Biochemist: The target is the zeta toxin domain-containing protein from Magnetospirillum fulvum.

Target sequence: MQPVLATMLGEACRFLNPDDVTRALLGGTFDVDNKTRMQANLEAAQWVDRTVDRLIDDGKSVAVETVLSTDKFRRRVLAAKKAGLAFGFVYIALSSADLAVRRVETRVKEGGHGVDPNKIRSRRLTSLDQMPWFAEQADVAFFFCGDTLEPVLIATKTPEHGIEILDALSLPDVTDRLAAL

Starting minibinder: MSEAKIRIRPKDDDDDSSPIVALPIKPDDDDEDENSSFVVFLPRGGEYEVEIEGPFTPQTLSIALPPLLLV

Here is the predicted structure of the unmutated complex.
């Protein structure tokens, strides 16, 4: 196990960020050819998958940043609940697909990676469509509008109060779906 | 500028300000995905304090996650 990966698993915080794993596999740099970087991304995703599953089986705390573009994490949520773990869910979204496209375009101008605008739009919709299941399963959840550098907490879920809508105006795509649960 | 974060820690742990987990809320991530999610798994049988911090007024929530009942 690489020393950087062992550090991620130690101490009090087990936040498994796939980008940090990729960076560790590449020796601390992204200055490599595209094929090497894509292979490291694949290996990082596989390592995170195995490590999350192991931590769930051991009944240990873990946090993973993920995209809700597939149903892969549904099975993990169910496995964790069966293992006696509580499930916390944090969801951050932009108020429109156009804003998401503009942010990627700004990032490209500043030297970041480009993304097909149609992929950005479809990923946002897929995430929104997946979100209600996770919200329903969660023991605690926090929902944010990330339109600015000052994210707005728009809804919560707690065991005591269930789902509470705090701001129904900033991100109706999220809060309308939550209200329909 | 400070980044927004969610910190989750056990309530009544008086000797450690370190959270169990600290999740960065990043509205302008350089990742390919514009909506983001965190999936968090926590042990039951306790009460947690959740702090939401950033360049805004902080919020603190207390949550109870009781043990599952034996069947």

Structural biologist: Nothing here is measured; every structure and every effect on binding is a prediction.

Biochemist: The first round is A4P/V39I/F56G. Is it predicted to bind more strongly or more weakly than the starting design?

Structural biologist: Neither, so the start remains the running best. Ile39, in the binder's third strand, keeps valine's contacts and also reaches target Thr66 and Phe134. First-strand Pro4 trades target Pro151 for Phe15, while loop Gly56 gives up ring packing for a backbone hydrogen bond to target Leu149. Gains and losses may cancel.

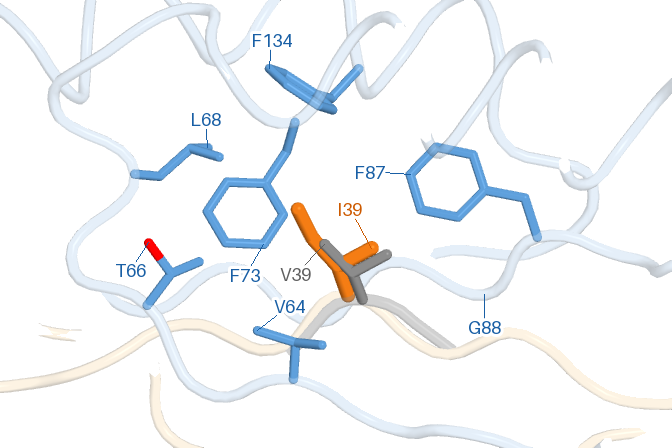
V39I near target Thr66, Phe73, Phe87 and Phe134, with the old side chain gray, the new one orange and target residues blue. Each close-up shows one of several predicted models, with close polar atoms joined by dashes; the text counts only contacts that most of the models share.

Biochemist: Does I20L/V21F/S36T/P55Y leave predicted binding intact?

Structural biologist: Yes, it improves it, and becomes the running best. In the second strand, Leu20 settles against target Ser61, and Phe21 extends beyond target Cys13 to Ser61, Val62 and Ala63. Third-strand Thr36 adds hydrogen bonds to target Glu65 and Thr66, plus packing against Ile92. Loop Tyr55 bonds through its backbone to target Glu150. Any of these could contribute.

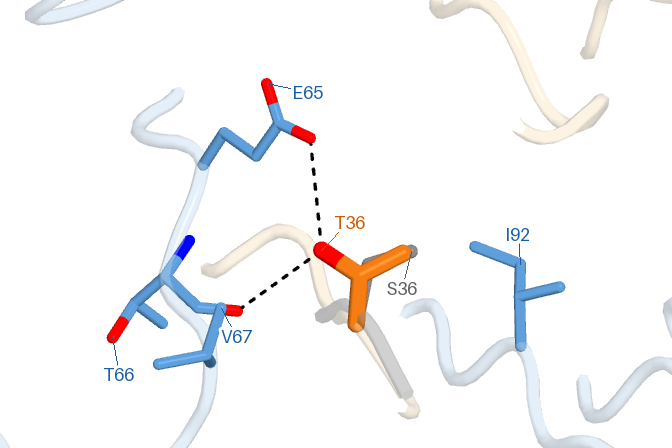
S36T with target Glu65, Thr66 and Ile92.

Biochemist: Is predicted binding lower or higher after K26R/V40F/Y55D/L68D?

Structural biologist: Essentially the same, so none is kept. Third-strand Phe40 reaches additional target residues, Phe89, Val90 and Val140. But Arg26 brings its positive charge near target Arg103, and Asp55 loses the bond to target Glu150, perhaps offsetting that packing. Asp68 has no lasting target contact.

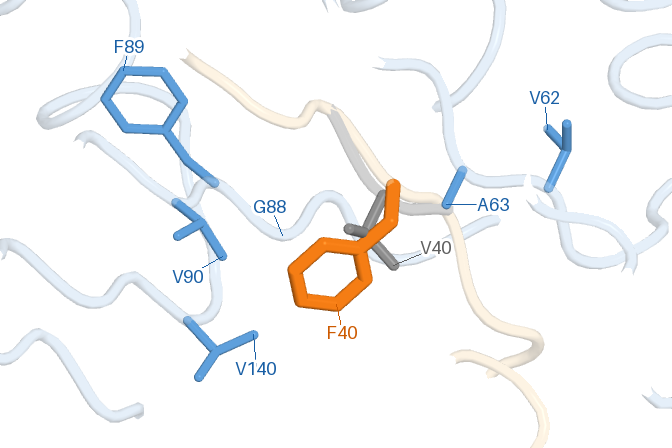
V40F with target Ala63, Gly88, Phe89, Val90 and Val140.

Biochemist: How does K26R/D33F/F38L/Y55W compare with the running best in predicted affinity?

Structural biologist: It matches closely and is not adopted. Loop Phe33 lies against target Arg103, Val104 and Arg107, while the smaller third-strand Leu38 loses target Ile92. Arg26 rests on target Leu149, and Trp55 replaces the bond to target Glu150 with packing.

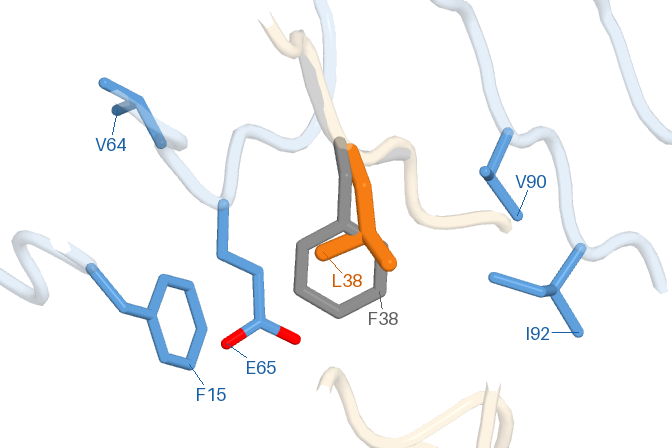
F38L with target Phe15, Glu65, Val90 and Ile92.

Biochemist: Which better describes A4E/D33G/I63T, a stronger or a weaker predicted binder?

Structural biologist: A weaker one, so it is dropped. Glu4 leaves target Pro151. Gly33 has no side chain to reach target Val104 and Ile120. In the fifth strand, the smaller, polar Thr63 only grazes target Val140, Thr158 and Pro159, where isoleucine fitted. Lost packing is the likely common cause.

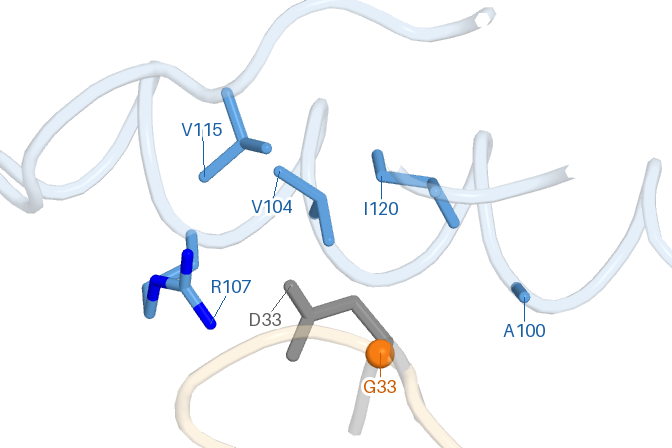
D33G with target Val104, Arg107 and Ile120.

Biochemist: Does predicted binding survive S37Q/F41M/G54Y?

Structural biologist: No, it is severely impaired, and the running best stands. The binder shifts on the target. Third-strand Phe41 sits among target Ile56, Val62, Val77, Ala80, Leu85 and Phe87; flexible methionine loses Phe87 and may fill that hydrophobic pocket less well. Gln37 gains a hydrogen bond to target Ser127, and loop Tyr54 meets target Ile92 and Pro151, but either larger side chain could also displace the binder.

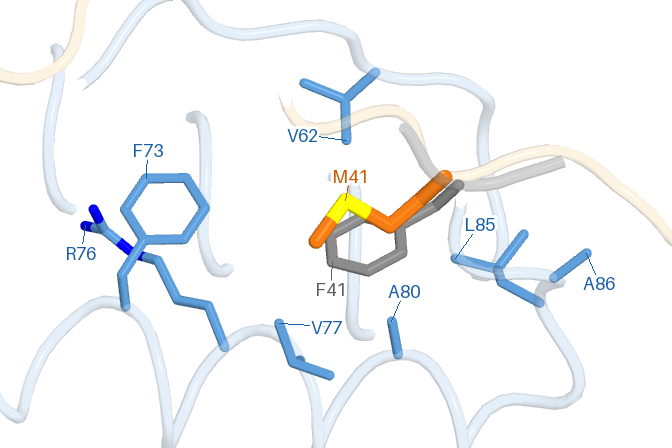
F41M with target Val62, Arg76, Val77, Ala80 and Leu85.

Biochemist: After F21H/P27D/F38Y, is predicted binding higher or lower?

Structural biologist: Lower, and these are discarded. The binder again moves. The more polar His21 loses phenylalanine's packing across target Cys13 and Ser61 to Ala63. Tyr38 hydrogen bonds to target Glu65 but loses Phe15 and Ile92, while loop Asp27 only skims the target. Reduced hydrophobic contact plausibly explains the decline.

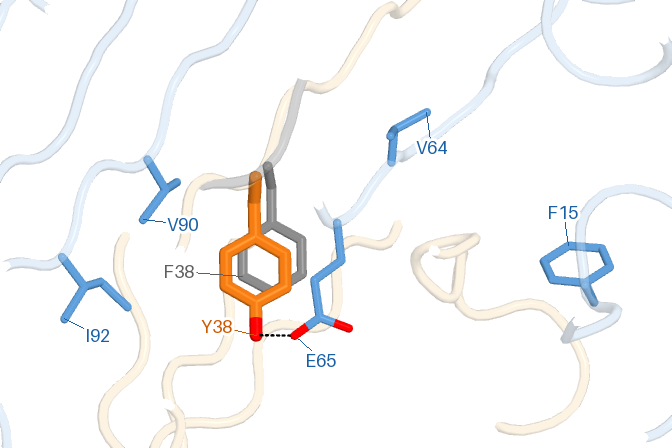
F38Y with target Phe15, Glu65, Val90 and Ile92.

Biochemist: Where does D31L/E32A/N35G stand against the running best in predicted affinity?

Structural biologist: About level, so it is left behind. All three lie in the binder's acidic loop. Leu31 removes a negative charge near target Glu65 and contacts Val67. Ala32 largely releases target Arg103, and Gly35 forfeits hydrogen bonds to target Tyr91 and Leu94. Relieved repulsion may balance those losses.

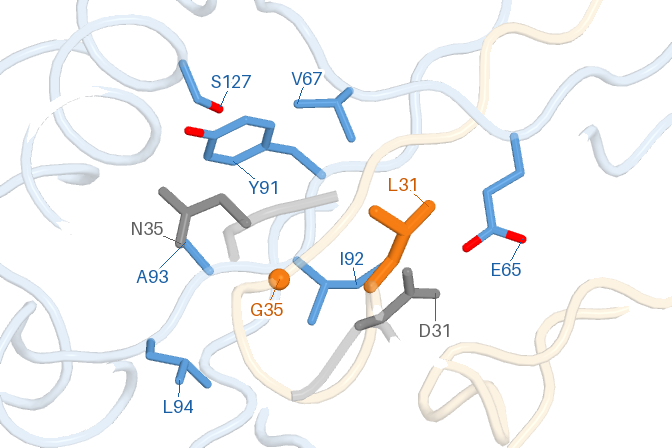
N35G and D31L with target Glu65, Val67, Tyr91 and Leu94.

Biochemist: Is D28E/D33L/L61F expected to be a stronger binder or a weaker one?

Structural biologist: A stronger one, and it becomes the running best. Fifth-strand Phe61 fits against target Phe142, Leu153 and Thr156, where leucine merely brushed Phe142. Leu33 meets target Val104 and Arg107, and binder Asp31 now forms a salt bridge with Arg107. Loop Glu28, like the aspartate before it, makes no lasting contact. Better packing seems likely, though no substitution is tested alone.

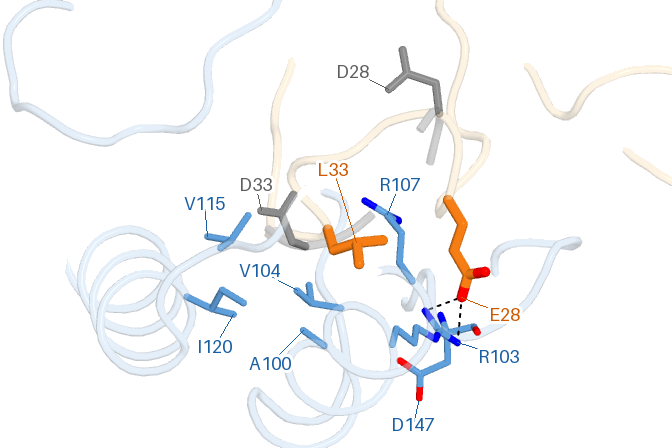
D33L and D28E with target Arg103, Val104, Arg107 and Ile120.

Biochemist: Does E32R/S37P/V40P/R44K preserve predicted binding?

Structural biologist: No, it fares far worse and is rejected. No reliable bound arrangement emerges, so I can only reason from the old contacts. Binder Ser37 and Val40 pair through their backbones with target Thr66 and Gly88. Proline lacks the amide hydrogen and distorts strands, so it probably disrupts that pairing. Lys44 might also weaken the salt bridge to target Asp139; the replaced Glu32 has no stable partner.

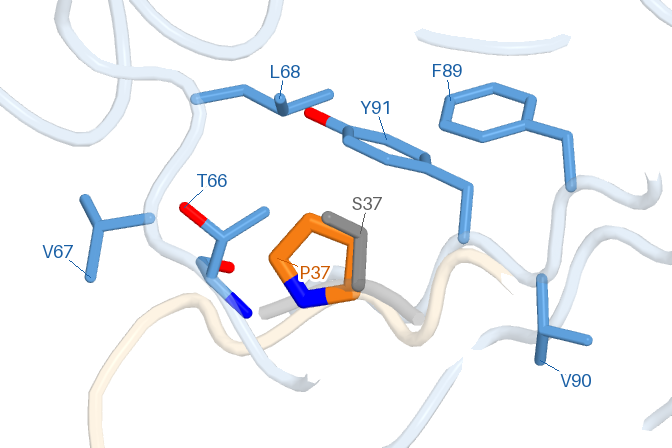
S37P with target Thr66, Leu68, Phe89 and Tyr91.

Biochemist: Does L23Y/D31S/R44M lower or raise predicted binding?

Structural biologist: It lowers it sharply, and the running best holds. Loop Met44 cannot form arginine's salt bridge with target Asp139, and Ser31 loses the one with target Arg107. Second-strand Tyr23 gains hydrogen bonds to target Asn17 and Glu65 but leaves Ala63, while nearby binder Phe21 loses some packing. Both the lost charge pairs and the added bulk are suspects.

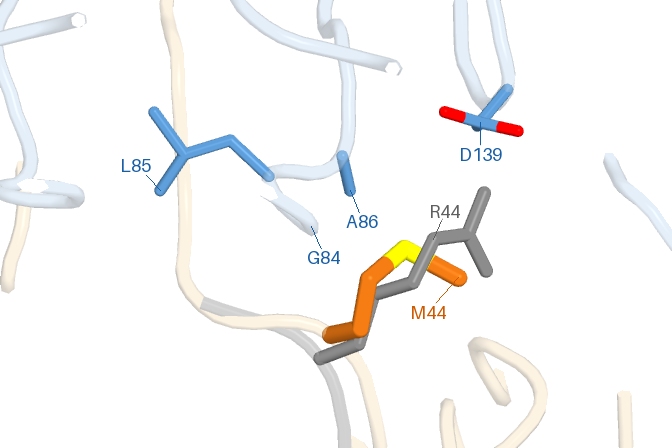
R44M with target Gly84, Leu85, Ala86 and Asp139.

Biochemist: How does the predicted affinity of P19F/F38Y/V39I/F56M compare with the running best?

Structural biologist: It matches closely, and nothing is carried forward. Tyr38 keeps phenylalanine's contacts this time, suggesting that tyrosine alone does not explain the seventh round. Ile39 trades target Phe73 for Thr66, Phe89 and Phe134. In the loops, Phe19 scarcely reaches target Cys13, and Met56 loosens from target Glu150.

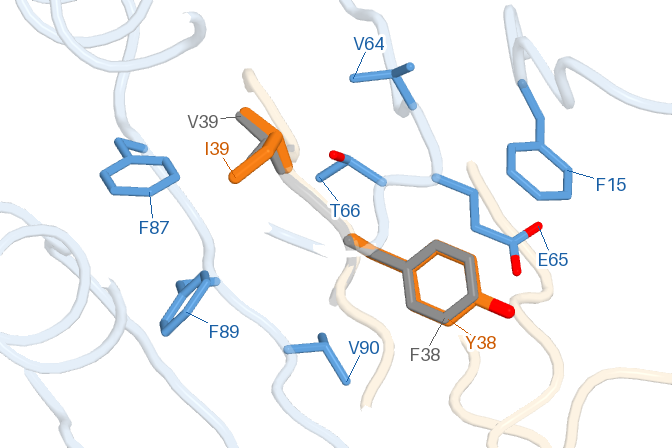
V39I and F38Y with target Phe15, Glu65, Thr66, Phe87 and Phe89.

Biochemist: Stronger or weaker: what is the prediction for E34Y/S37R/F38L/F56M?

Structural biologist: Weaker, so it is set aside. Loop Tyr34 exchanges a salt bridge with target Arg123 for packing against Leu94 and Ala100. Arg37 reaches target Ser127 but loses Phe89, Leu38 again loses target Ile92, and Met56 bonds through its backbone to target Glu150. Leu38 appears in a neutral round too, which makes positions 34 and 37 likelier causes.

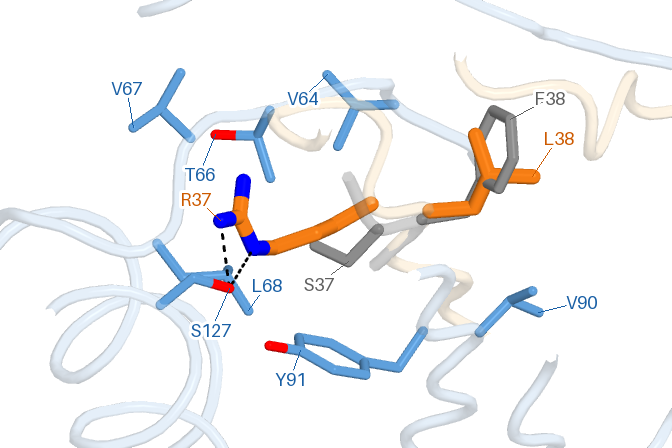
S37R and F38L with target Thr66, Leu68, Val90 and Ser127.

Biochemist: Is binding predicted to stay intact with E32P/S37A/V39I?

Structural biologist: Yes, and it improves, giving a new running best. Pro32 makes a backbone hydrogen bond to target Arg103 and may stiffen the loop, although binder Asp31 loses its salt bridge. Ala37 sheds serine's hydroxyl bond but retains strand pairing with target Thr66 and packing against Leu68 and Phe89. Ile39 reaches target Phe89 and Phe134, yet it also appears in two neutral rounds, so I cannot credit it alone.

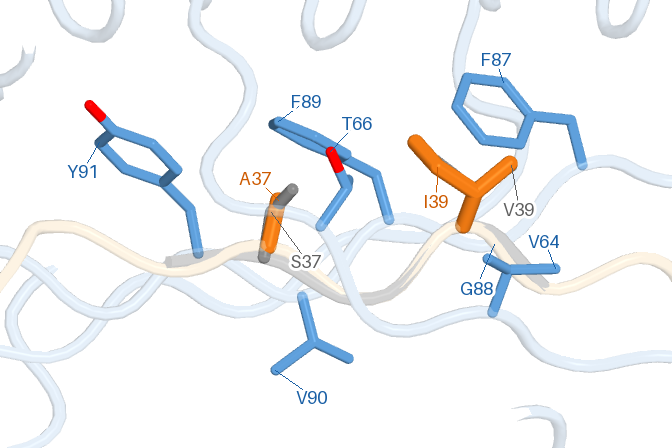
V39I and S37A with target Val64, Thr66, Phe87 and Phe89.

Biochemist: Is predicted binding lower or higher with F21V/L33D/Y55P?

Structural biologist: Lower, so these returns to the starting residues are not kept. The binder shifts. Val21 contacts target Phe15 instead of the broader patch around Val62. Asp33 gains a salt bridge with target Arg123 but abandons Arg103, Val104 and Arg107, and Pro55 loses target Glu150. At least one of the replaced residues apparently matters.

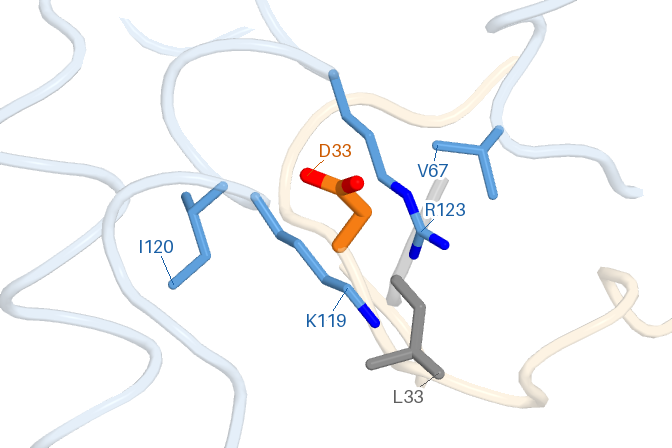
L33D with target Val67, Ile120 and Arg123, with the old binder overlaid on the new pose.

Biochemist: Which design is best overall?

Structural biologist: The one from round fourteen, carrying I20L/V21F/D28E/E32P/D33L/S36T/S37A/V39I/P55Y/L61F. It is predicted to bind far better than the start, with a confidently modelled interface.

Final sequence: MSEAKIRIRPKDDDDDSSPLFALPIKPEDDDPLENTAFIVFLPRGGEYEVEIEGYFTPQTFSIALPPLLLV

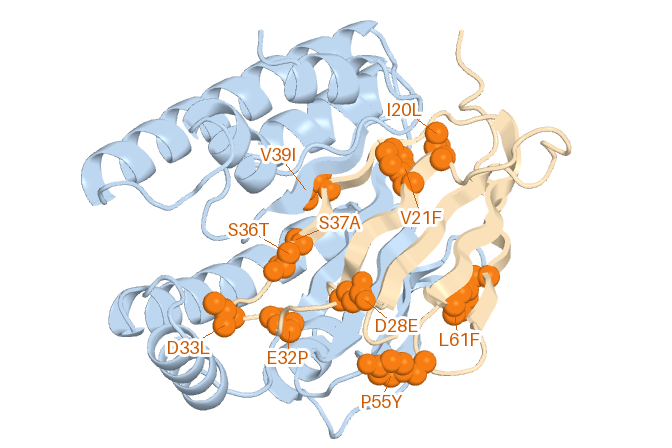
The whole final complex, with the target pale blue, the binder pale orange and side chains that differ from the start as orange spheres.

Biochemist: What does this target want from a binder?

Structural biologist: The predictions favor a central strand, binder residues 36 to 42, whose backbone pairs with target strands on both sides, Val62 to Thr66 and Ala86 to Ile92. Along it they favor a small side chain at 37, a branched hydrophobic one at 39 and phenylalanine at 41. Position 38 can accommodate phenylalanine, tyrosine or leucine.

Around that strand, they favor binder Phe21 over target Ser61 to Ala63, Phe61 against target Phe142 and Leu153, Ile63 beside target Val140, and Leu33 against target Val104 and Arg107. The best design also keeps salt bridges from binder Arg44 to target Asp139 and from binder Glu34 to target Arg123.

They disfavor proline in the central strand, long side chains at 37, smaller or more polar replacements at 21 and 63, and removing those salt bridges. Since the substitutions always come in groups, each preference remains an inference.